Fitting a minibinder to glycerol dehydrogenase

How can one small protein suit a surface that is oily in one place and polar in the next? At this site on a glycerol dehydrogenase from Lactobacillaceae, leucines, isoleucines and phenylalanines lie beside histidines and charged side chains. Oily groups favor burial, while polar groups need partners to replace the water they lose.

The target sequence is: MVDYNLLLSTPHNFFVAGIGDTLAKWYEMDGITRDKVDQLKAYGQLSRAAAKTIQKILFKDAEQALADLDAGRDTPAFEAVADTIIGLAGEVGGFGGIDGRAAGAHATHNGLSYLPETHAILHGSKVAYGILVQLAETGDDTEIRNLIPFYEKIGLPLNLEDLHVTDQVDEKIKQVAEFAAKPDETFILVDPTLTPAKVADAMTKVEQVTSEPAA

The 72-residue starting binder is: SEEEKERKREILNMAARFLLNYRSDEPDDFDPANDPEFQFEIKEFHKYLEKNKDKFGVEISIDELVEFLKSR

Folding the sequences together gives this model.
Amino acid sequence: MVDYNLLLSTPHNFFVAGIGDTLAKWYEMDGITRDKVDQLKAYGQLSRAAAKTIQKILFKDAEQALADLDAGRDTPAFEAVADTIIGLAGEVGGFGGIDGRAAGAHATHNGLSYLPETHAILHGSKVAYGILVQLAETGDDTEIRNLIPFYEKIGLPLNLEDLHVTDQVDEKIKQVAEFAAKPDETFILVDPTLTPAKVADAMTKVEQVTSEPAA
Amino acid sequence: SEEEKERKREILNMAARFLLNYRSDEPDDFDPANDPEFQFEIKEFHKYLEKNKDKFGVEISIDELVEFLKSR
């Protein structure tokens, strides 16, 4: 049972990071499983459905939940988002096994975490940036554009400047991409042909897409 | 006091939910004591606890927070 009054004491930036990390449950699950949905066993199907439910709740309620958090209001929107972060995220991993654990968003986070300038950005916010990188790598540019207004409204990082990566950017993209594309990382679960160059190109594409005016 | 200890436990459990649950995808050998990103997050959460100690009714030291997280 969730104690919503205690959760209203969560710092704003930690709640934003929680939204970002939890949103990744859908995008990473989808990246791994979109081409094998018919092959998923029962628990895999449940896990994918739970991950999709996470996306729907966060898109619907996250902005209002943050406003309610900041106002100290225990509302249905706040409770739905809190339940999603605290409870539903774990169900994706519990039912999905390796398909529900991590992929390109977390692999990109892990590479970013070796850059000391990003340590002031919380874990889940870096994961949320990594969602965009995974989507770019798989050619899902339309979904990146759909996410931009959501990221702006709740305060998730859209680009490397938001992550405090402002000097030696090309070299740092290569460093992050080398790490994220390692065979023992999870990004390769989305694209078995993944290379460091593909991740670096994806990161460059994120910079391009997120700097474009809305169409 | 026993009331103070119980209140500290409630706040420490909240902190653990936001500091550890966000990292549920970490490897089994994840060592929070030696991860610079996690150490920064602990310090930032502790700053929040200090700024809001009147709201929480207790004061929690950085050492108390770190020790609680290690014991999980």
């Amino acid at each position: 049972m969730v104690d919503y009054n205690l959760l209203l004491s969560t710092p704003h930036n930690f709640f934003v990071a929680g939204i970002g990390d939890t949103l990744a449950k859908w995008y990473e699950m989808d990246g791994i499983t979109r081409d094998k949905v018919d092959q998923l066993k029962a628990y895999g199907q449940l896990s994918r459905a739970a991950a999709k439910t996470i996306q729907k709740i966060l898109f619907k309620d996250a902005e209002q939940a943050l406003a309610d958090l900041d106002a100290g209001r225990d509302t249905p929107a706040f409770e739905a988002v809190a339940d999603t972060i605290i409870g539903l995220a774990g169900e994706v991993g519990g039912f999905g096994g390796i398909d529900g654990r991590a992929a390109g968003a977390h692999a990109t986070h892990n590479g970013l975490s070796y850059l000391p300038e990003t340590h002031a950005i919380l874990h889940g916010s870096k994961v949320a940036y990594g969602i965009l990188v995974q989507l770019a790598e798989t050619g899902d540019d339309t979904e990146i554009r759909n996410l931009i207004p959501f990221y702006e409204k709740i305060g998730l990082p859209l680009n490397l400047e938001d992550l405090h990566v402002t000097d030696q950017v090309d070299e740092k993209i290569k460093q992050v991409a080398e790490f994220a594309a390692k065979p023992d990382e999870t990004f390769i679960l989305v694209d078995p042909t993944l290379t460091p160059a593909k991740v670096a190109d994806a990161m460059t594409k994120v910079e391009q897409v997120t700097s474009e005016p809305a169409a | 006091s026993e009331e103070e200890k119980e209140r500290k436990r409630e706040i420490l459990n909240m902190a653990a939910r936001f500091l550890l649950n966000y990292r549920s995808d970490e490897p089994d050998d994840f060592d929070p004591a030696n991860d610079p990103e996690f150490q920064f997050e602990i310090k930032e959460f502790h700053k929040y606890l200090e700024k809001n100690k009147d709201k929480f009714g207790v004061e929690i030291s950085i050492d108390e927070l770190v020790e609680f997280l290690k014991s999980r």

All structures and outcomes here come from computed models and their interface scores, with nothing measured in the laboratory. Each step makes one or more swaps in the working design, the best binder so far, and is compared with it. Swaps are always in the binder, and target residues are identified as such.

Step 1. Q: What does M14→V do in the binder's first helix? A: Predicted affinity rises, and the swap is kept. Methionine lay against target L6 and S9, whereas valine lies against L6 and L7. A compact, branched side chain may fit this leucine pair better. Nearby, binder R17 and F18 gain target I86, and binder Y22 leaves target F14, G18 and I85 for D21, so the benefit may not be purely local.

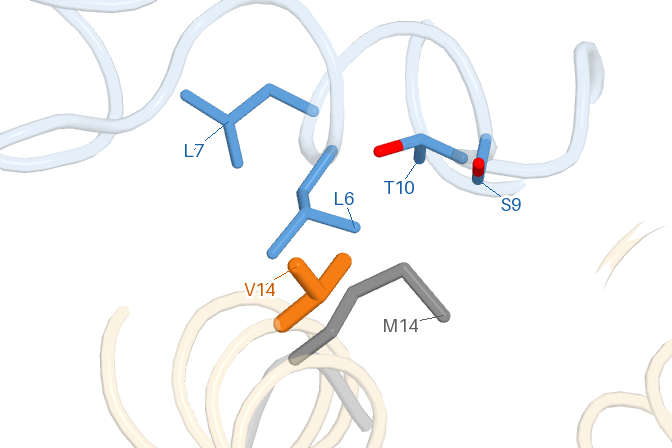
M14→V beside target L6, L7, S9 and T10, with the old side chain gray, the new one orange and target residues blue. Only one of the repeated predictions is pictured each time, with dashes for its possible hydrogen bonds; a bond that most other predictions lack is treated as absent in the text.

Step 2. Q: How does F45→Y fare in the second helix? A: It is far superior by the score and joins the working design. Both rings rest on target P11 and F14, and the added hydroxyl shows no hydrogen bond, so the local contacts do not explain the gain. A shift in seating may contribute: binder V14 now reaches target T10, and binder F18 reaches target F14 and I85, although two hydrogen bonds to target H123 disappear.

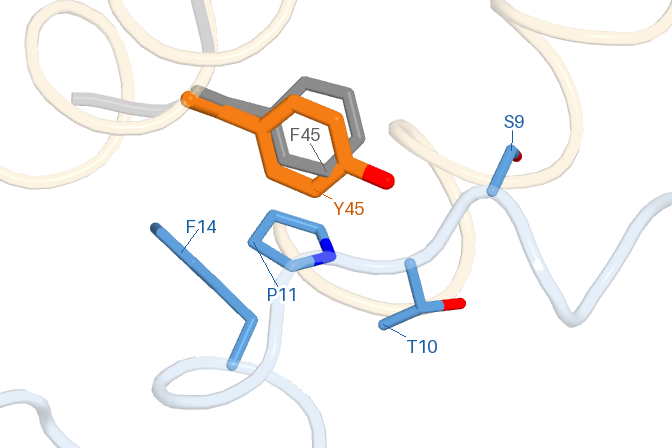
F45→Y with target S9, T10, P11 and F14.

Step 3. Q: What follows from E41→R, a charge reversal in the second helix? A: Predicted affinity falls sharply, so E41 stays. Arginine still lies against target F14 and L122, but glutamate's hydrogen bond to the backbone of target H123 is gone. A carboxylate can accept a bond from a backbone NH and arginine's side chain cannot, which probably accounts for some of the loss.

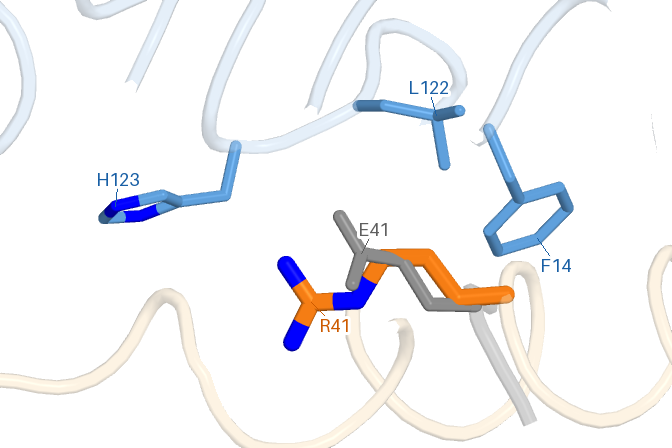
E41→R with target F14, L122 and H123.

Step 4. Q: What about Y22→L/F56→N, one swap in each helix? A: The pair is far inferior by the score and is dropped. Position 22 trades target H123 for I85, while the small, polar asparagine hardly reaches target S9, where F56 rested. Binder V14 also loses target T10. Either swap, or their combination, could be responsible.

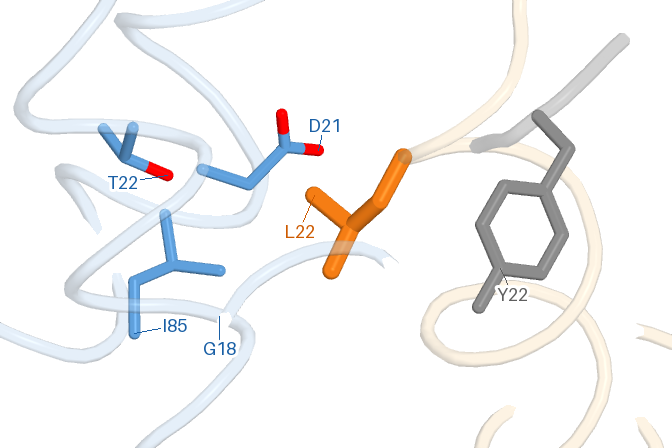
Y22→L with target G18, D21, T22 and I85, the old binder overlaid on the new pose.

Step 5. Q: How does the second helix respond to E37→S? A: Predicted affinity drops steeply, and E37 is retained. Glutamate hydrogen-bonded to target H109, lay against H109 and H123, and formed a salt bridge with K126. Serine finds hydrogen bonds of its own, to target K126 and the H119 backbone. These apparently cannot replace the reach and negative charge that let one side chain engage both histidines and the lysine.

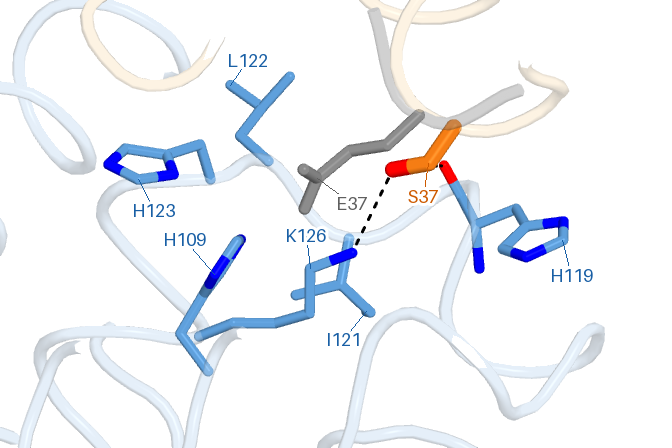
E37→S with target H109, H119, H123 and K126.

Step 6. Q: Where does F18→M, in the first helix, leave the design? A: The score is about level, so F18 remains. The ring touched target T10, F14, F15, I85 and I86, and methionine keeps only T10. A new hydrogen bond from binder N21 to the target I85 backbone may compensate. Even a widely connected side chain can prove replaceable.

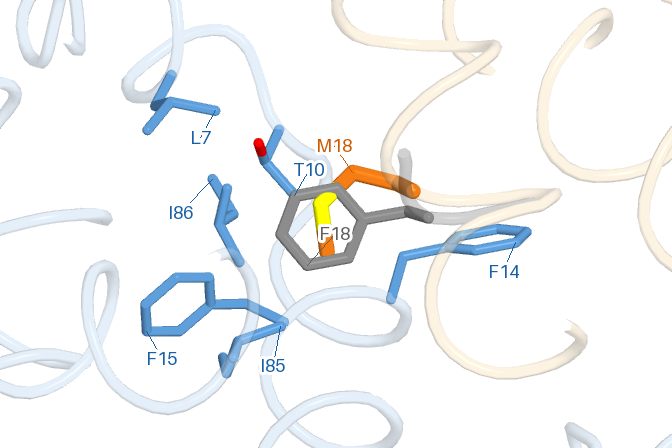
F18→M with target L7, T10, F14, F15, I85 and I86.

Step 7. Q: What happens with Y22→E, which adds an acid to the first helix? A: Predicted affinity hardly moves, and the swap is not kept. Glutamate retains tyrosine's contact with target H123 and adds a hydrogen bond to the target G124 backbone, but it sits near the like charge of target D21. Attraction and repulsion may roughly cancel.

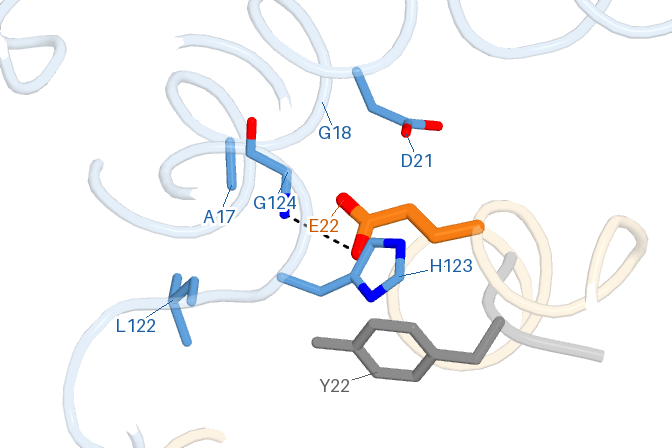
Y22→E with target D21, H123 and G124.

Step 8. Q: What comes of D25→N/Y45→F, across the two helices? A: This variant is far inferior by the score and is discarded. D25 hydrogen-bonded to target H106 and, through its own backbone, to R101. Asparagine only grazes target R101, A102 and N110. At position 45, phenylalanine keeps target F14 but misses P11. Undoing step 2 plausibly costs something, though the two effects cannot be separated here.

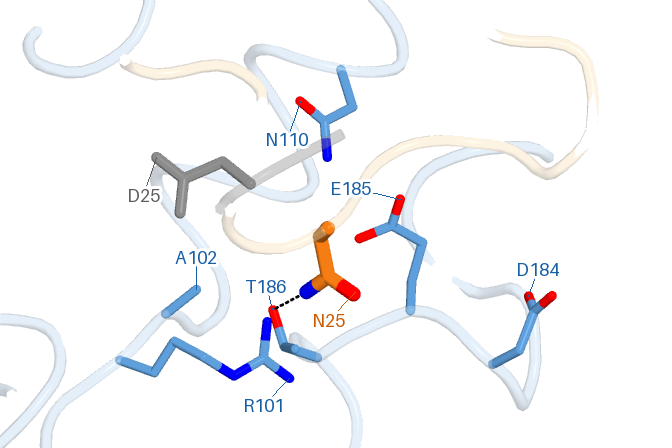
D25→N with target R101, A102 and N110, the old binder overlaid on the new pose.

Step 9. Q: How do R17→Q/Y22→F perform in the first helix? A: Together they leave the score much as it was, and neither is adopted. Glutamine touches target I86 just as arginine did, while the ring at 22 moves from target H123 to G18 and D21. Taken with step 7, this suggests that position 22 can accommodate quite different chemistry.

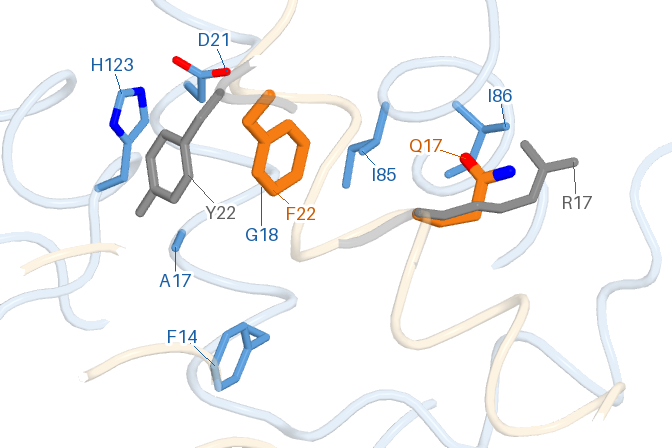
R17→Q/Y22→F with target G18, D21, I86 and H123, the old binder overlaid on the new pose.

Step 10. Q: What is the effect of F40→G, which removes a side chain from the second helix? A: Predicted affinity is essentially unchanged, and F40 stays. The ring lay on target H119 and A120, whereas glycine makes no lasting contact. Either that packing is worth little, or a new hydrogen bond between binder E44 and target N13 offsets its loss.

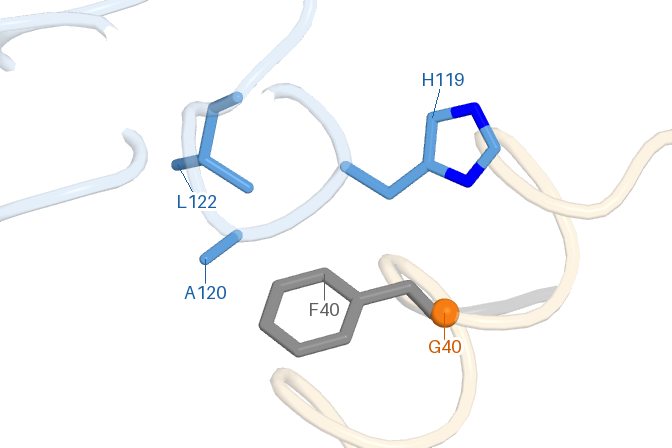
F40→G with target H119, A120 and L122.

Step 11. Q: And Y45→N, in the same helix? A: A large fall in predicted affinity follows, so tyrosine remains. Asparagine touches target F14 but not P11, and binder V14 and L19 lose target T10 and F14, respectively. Aromatic rings pack well against proline, and a short amide probably covers too little of this patch. That does not explain tyrosine's edge over phenylalanine.

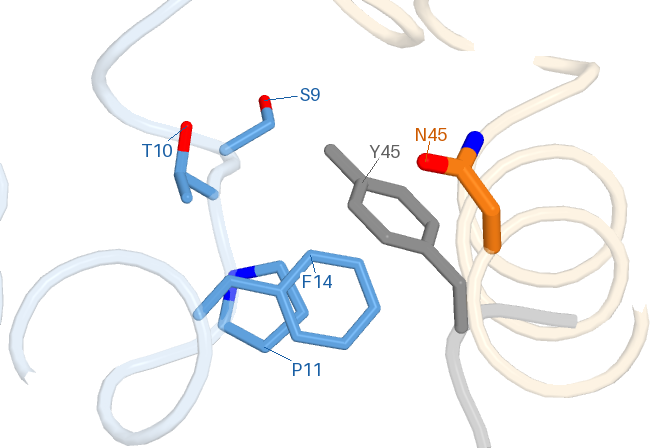
Y45→N with target S9, T10, P11 and F14.

Step 12. Q: What does D25→L bring to the first helix? A: The result is far inferior by the score and is set aside. Leucine removes a like-charge pairing with target D21, but it loses the hydrogen bonds to target H106 and R101 and only brushes R101 and N110. Farther away, binder Y45 loses target P11. Aspartate may help seat the binder in this partly basic region, which would also fit the asparagine variant.

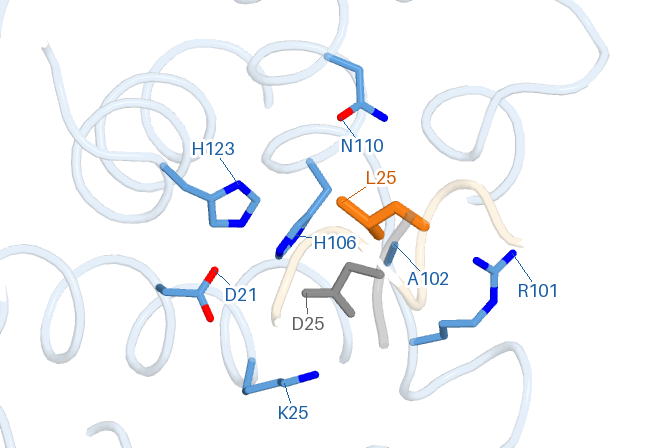
D25→L with target D21, K25, R101, H106 and N110.

Step 13. Q: How does F40→M compare in the second helix? A: It roughly ties with the working design, which stays as it is. Methionine skims target H119 and gives up A120, with no new contact appearing elsewhere. Alongside the glycine result, this suggests that the ring contributes little.

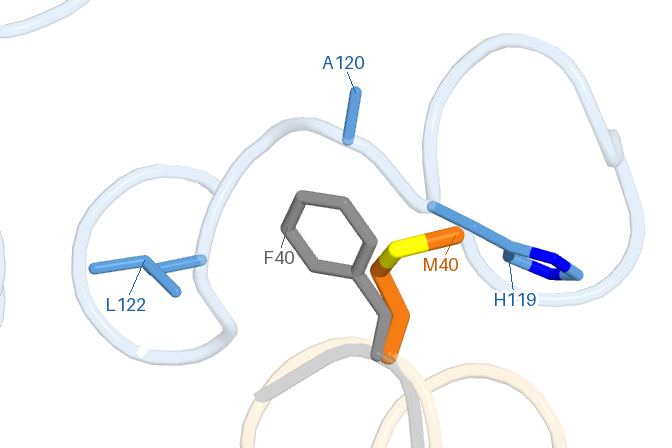
F40→M with target H119, A120 and L122.

Step 14. Q: What results from R17→I/R23→F, which replaces two arginines in the first helix? A: Predicted affinity rises, and both swaps are carried forward. Isoleucine takes over the contact with target I86, a reasonable nonpolar match, while neither residue at 23 touches the target consistently. Binder D25 loses target H106, so that bond appears dispensable. The contacts do not clearly explain the gain, and neither swap can be credited alone.

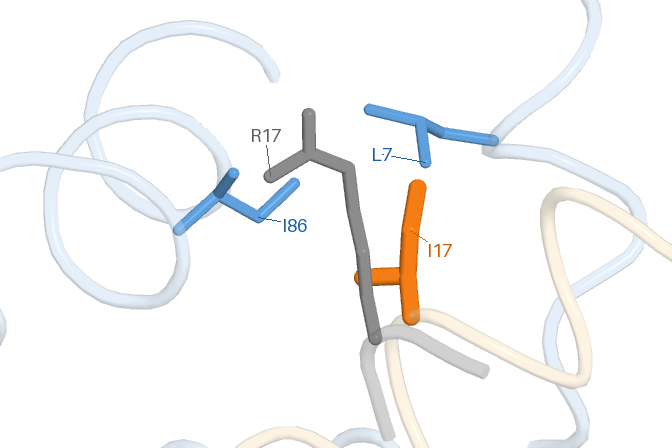
R17→I with target L7 and I86.

Step 15. Q: What about E26→I, in the loop after the first helix? A: It is inferior by the score, so E26 is kept. Glutamate only grazed target R101 and H123, and isoleucine has no stable partner. However, binder D25 loses its salt bridge with target K25 and its backbone bond to R101, and binder E37 loses a hydrogen bond to target H123. E26 may matter by supporting these other contacts.

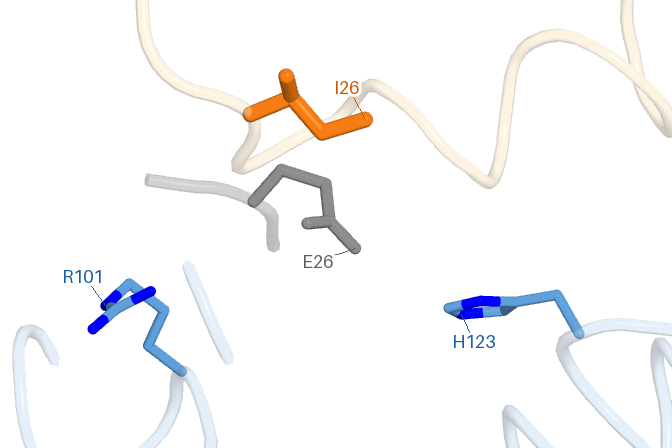
E26→I with target R101 and H123.

Step 16. Q: How does E10→R, a charge reversal in the first helix, turn out? A: Predicted affinity holds about steady, and the swap is not taken up. Both side chains lie against target L6. This contact probably uses their hydrocarbon stems, leaving the sign of the charge unimportant.

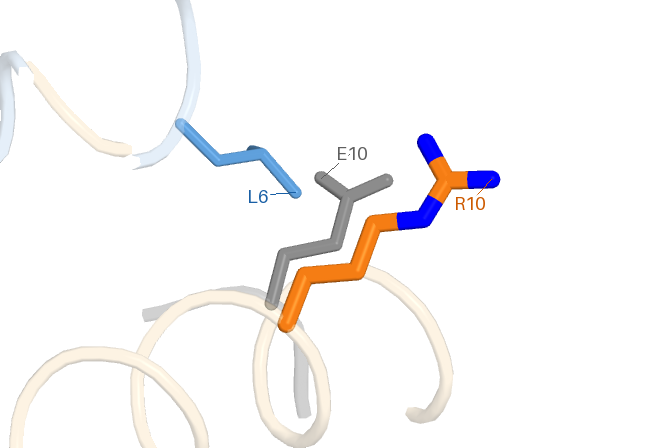
E10→R with target L6.

Step 17. Q: What does Y48→H do in the second helix? A: The score shows no real difference, and Y48 stays. Histidine preserves the hydrogen bond to the target S9 backbone and the contact with P11, while giving up packing on S9 and T10. Binder E44 gains a hydrogen bond to target N13. The smaller ring seems an adequate substitute.

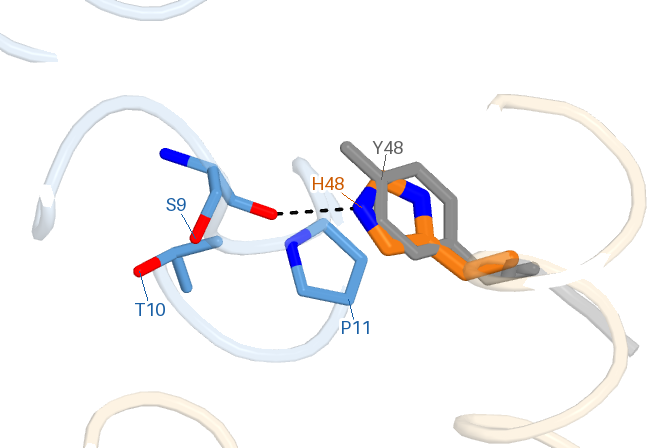
Y48→H with target S9, T10 and P11.

Step 18. Q: How do E44→L/Y48→E fare, a turn apart in the second helix? A: Predicted affinity is about the same, and neither swap is kept. Position 44 moves from target F14 to A120 and L122. Glutamate at 48 loses the bond to the target S9 backbone, but it bonds to N13 and lies against P11, N13 and F14. The new contacts may balance the old, including several lost along the first helix.

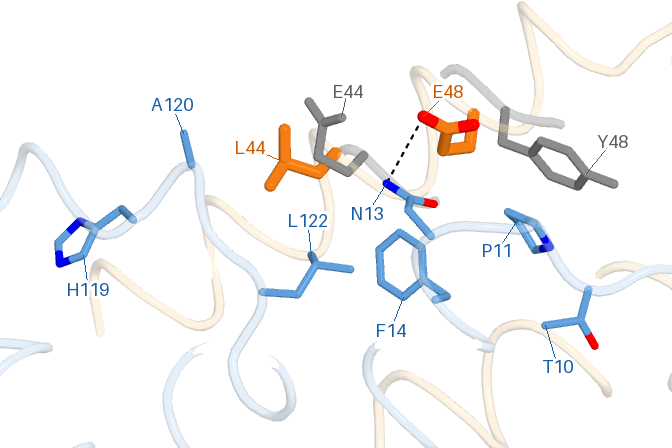
E44→L/Y48→E with target P11, N13, F14, A120 and L122.

The best design overall comes from step 14. It carries M14→V/R17→I/R23→F/F45→Y and is far superior to the start by the score, with a confidently predicted interface.

Its sequence is: SEEEKERKREILNVAAIFLLNYFSDEPDDFDPANDPEFQFEIKEYHKYLEKNKDKFGVEISIDELVEFLKSR

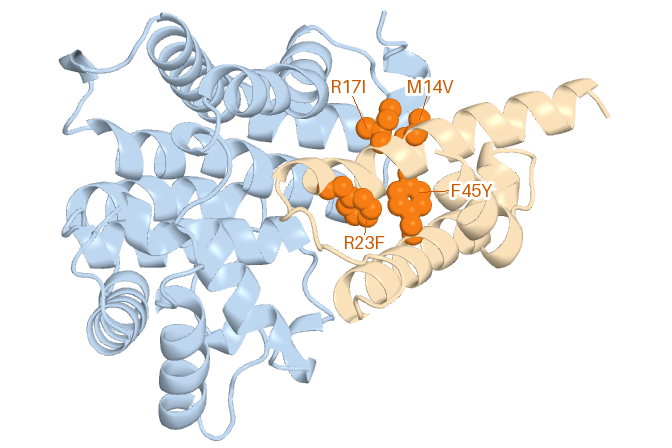
The final complex, with the target pale blue, the binder pale orange and the side chains that differ from the start as orange spheres.

So what does this target want? On its nonpolar side, the predictions favor a compact valine at binder position 14, against target L6, L7 and T10, and tyrosine at 45, over target P11 and F14. Isoleucine at 17, against target I86, is favored together with phenylalanine at 23, although their separate worth is unknown.

On the polar side, the predictions favor acids in the binder: E37 for target H109, H123 and K126, E41 for the target H123 backbone, and D25 near target K25 and R101, with E26 beside it. Binder positions 10, 18, 22, 40, 44 and 48 tolerate at least some changes, though 44 was varied only in a pair. The models argue against shortening 37 to serine, reversing the charge at 41, placing oily side chains at 25 or 26, shrinking 45 to asparagine, and combining leucine at 22 with asparagine at 56.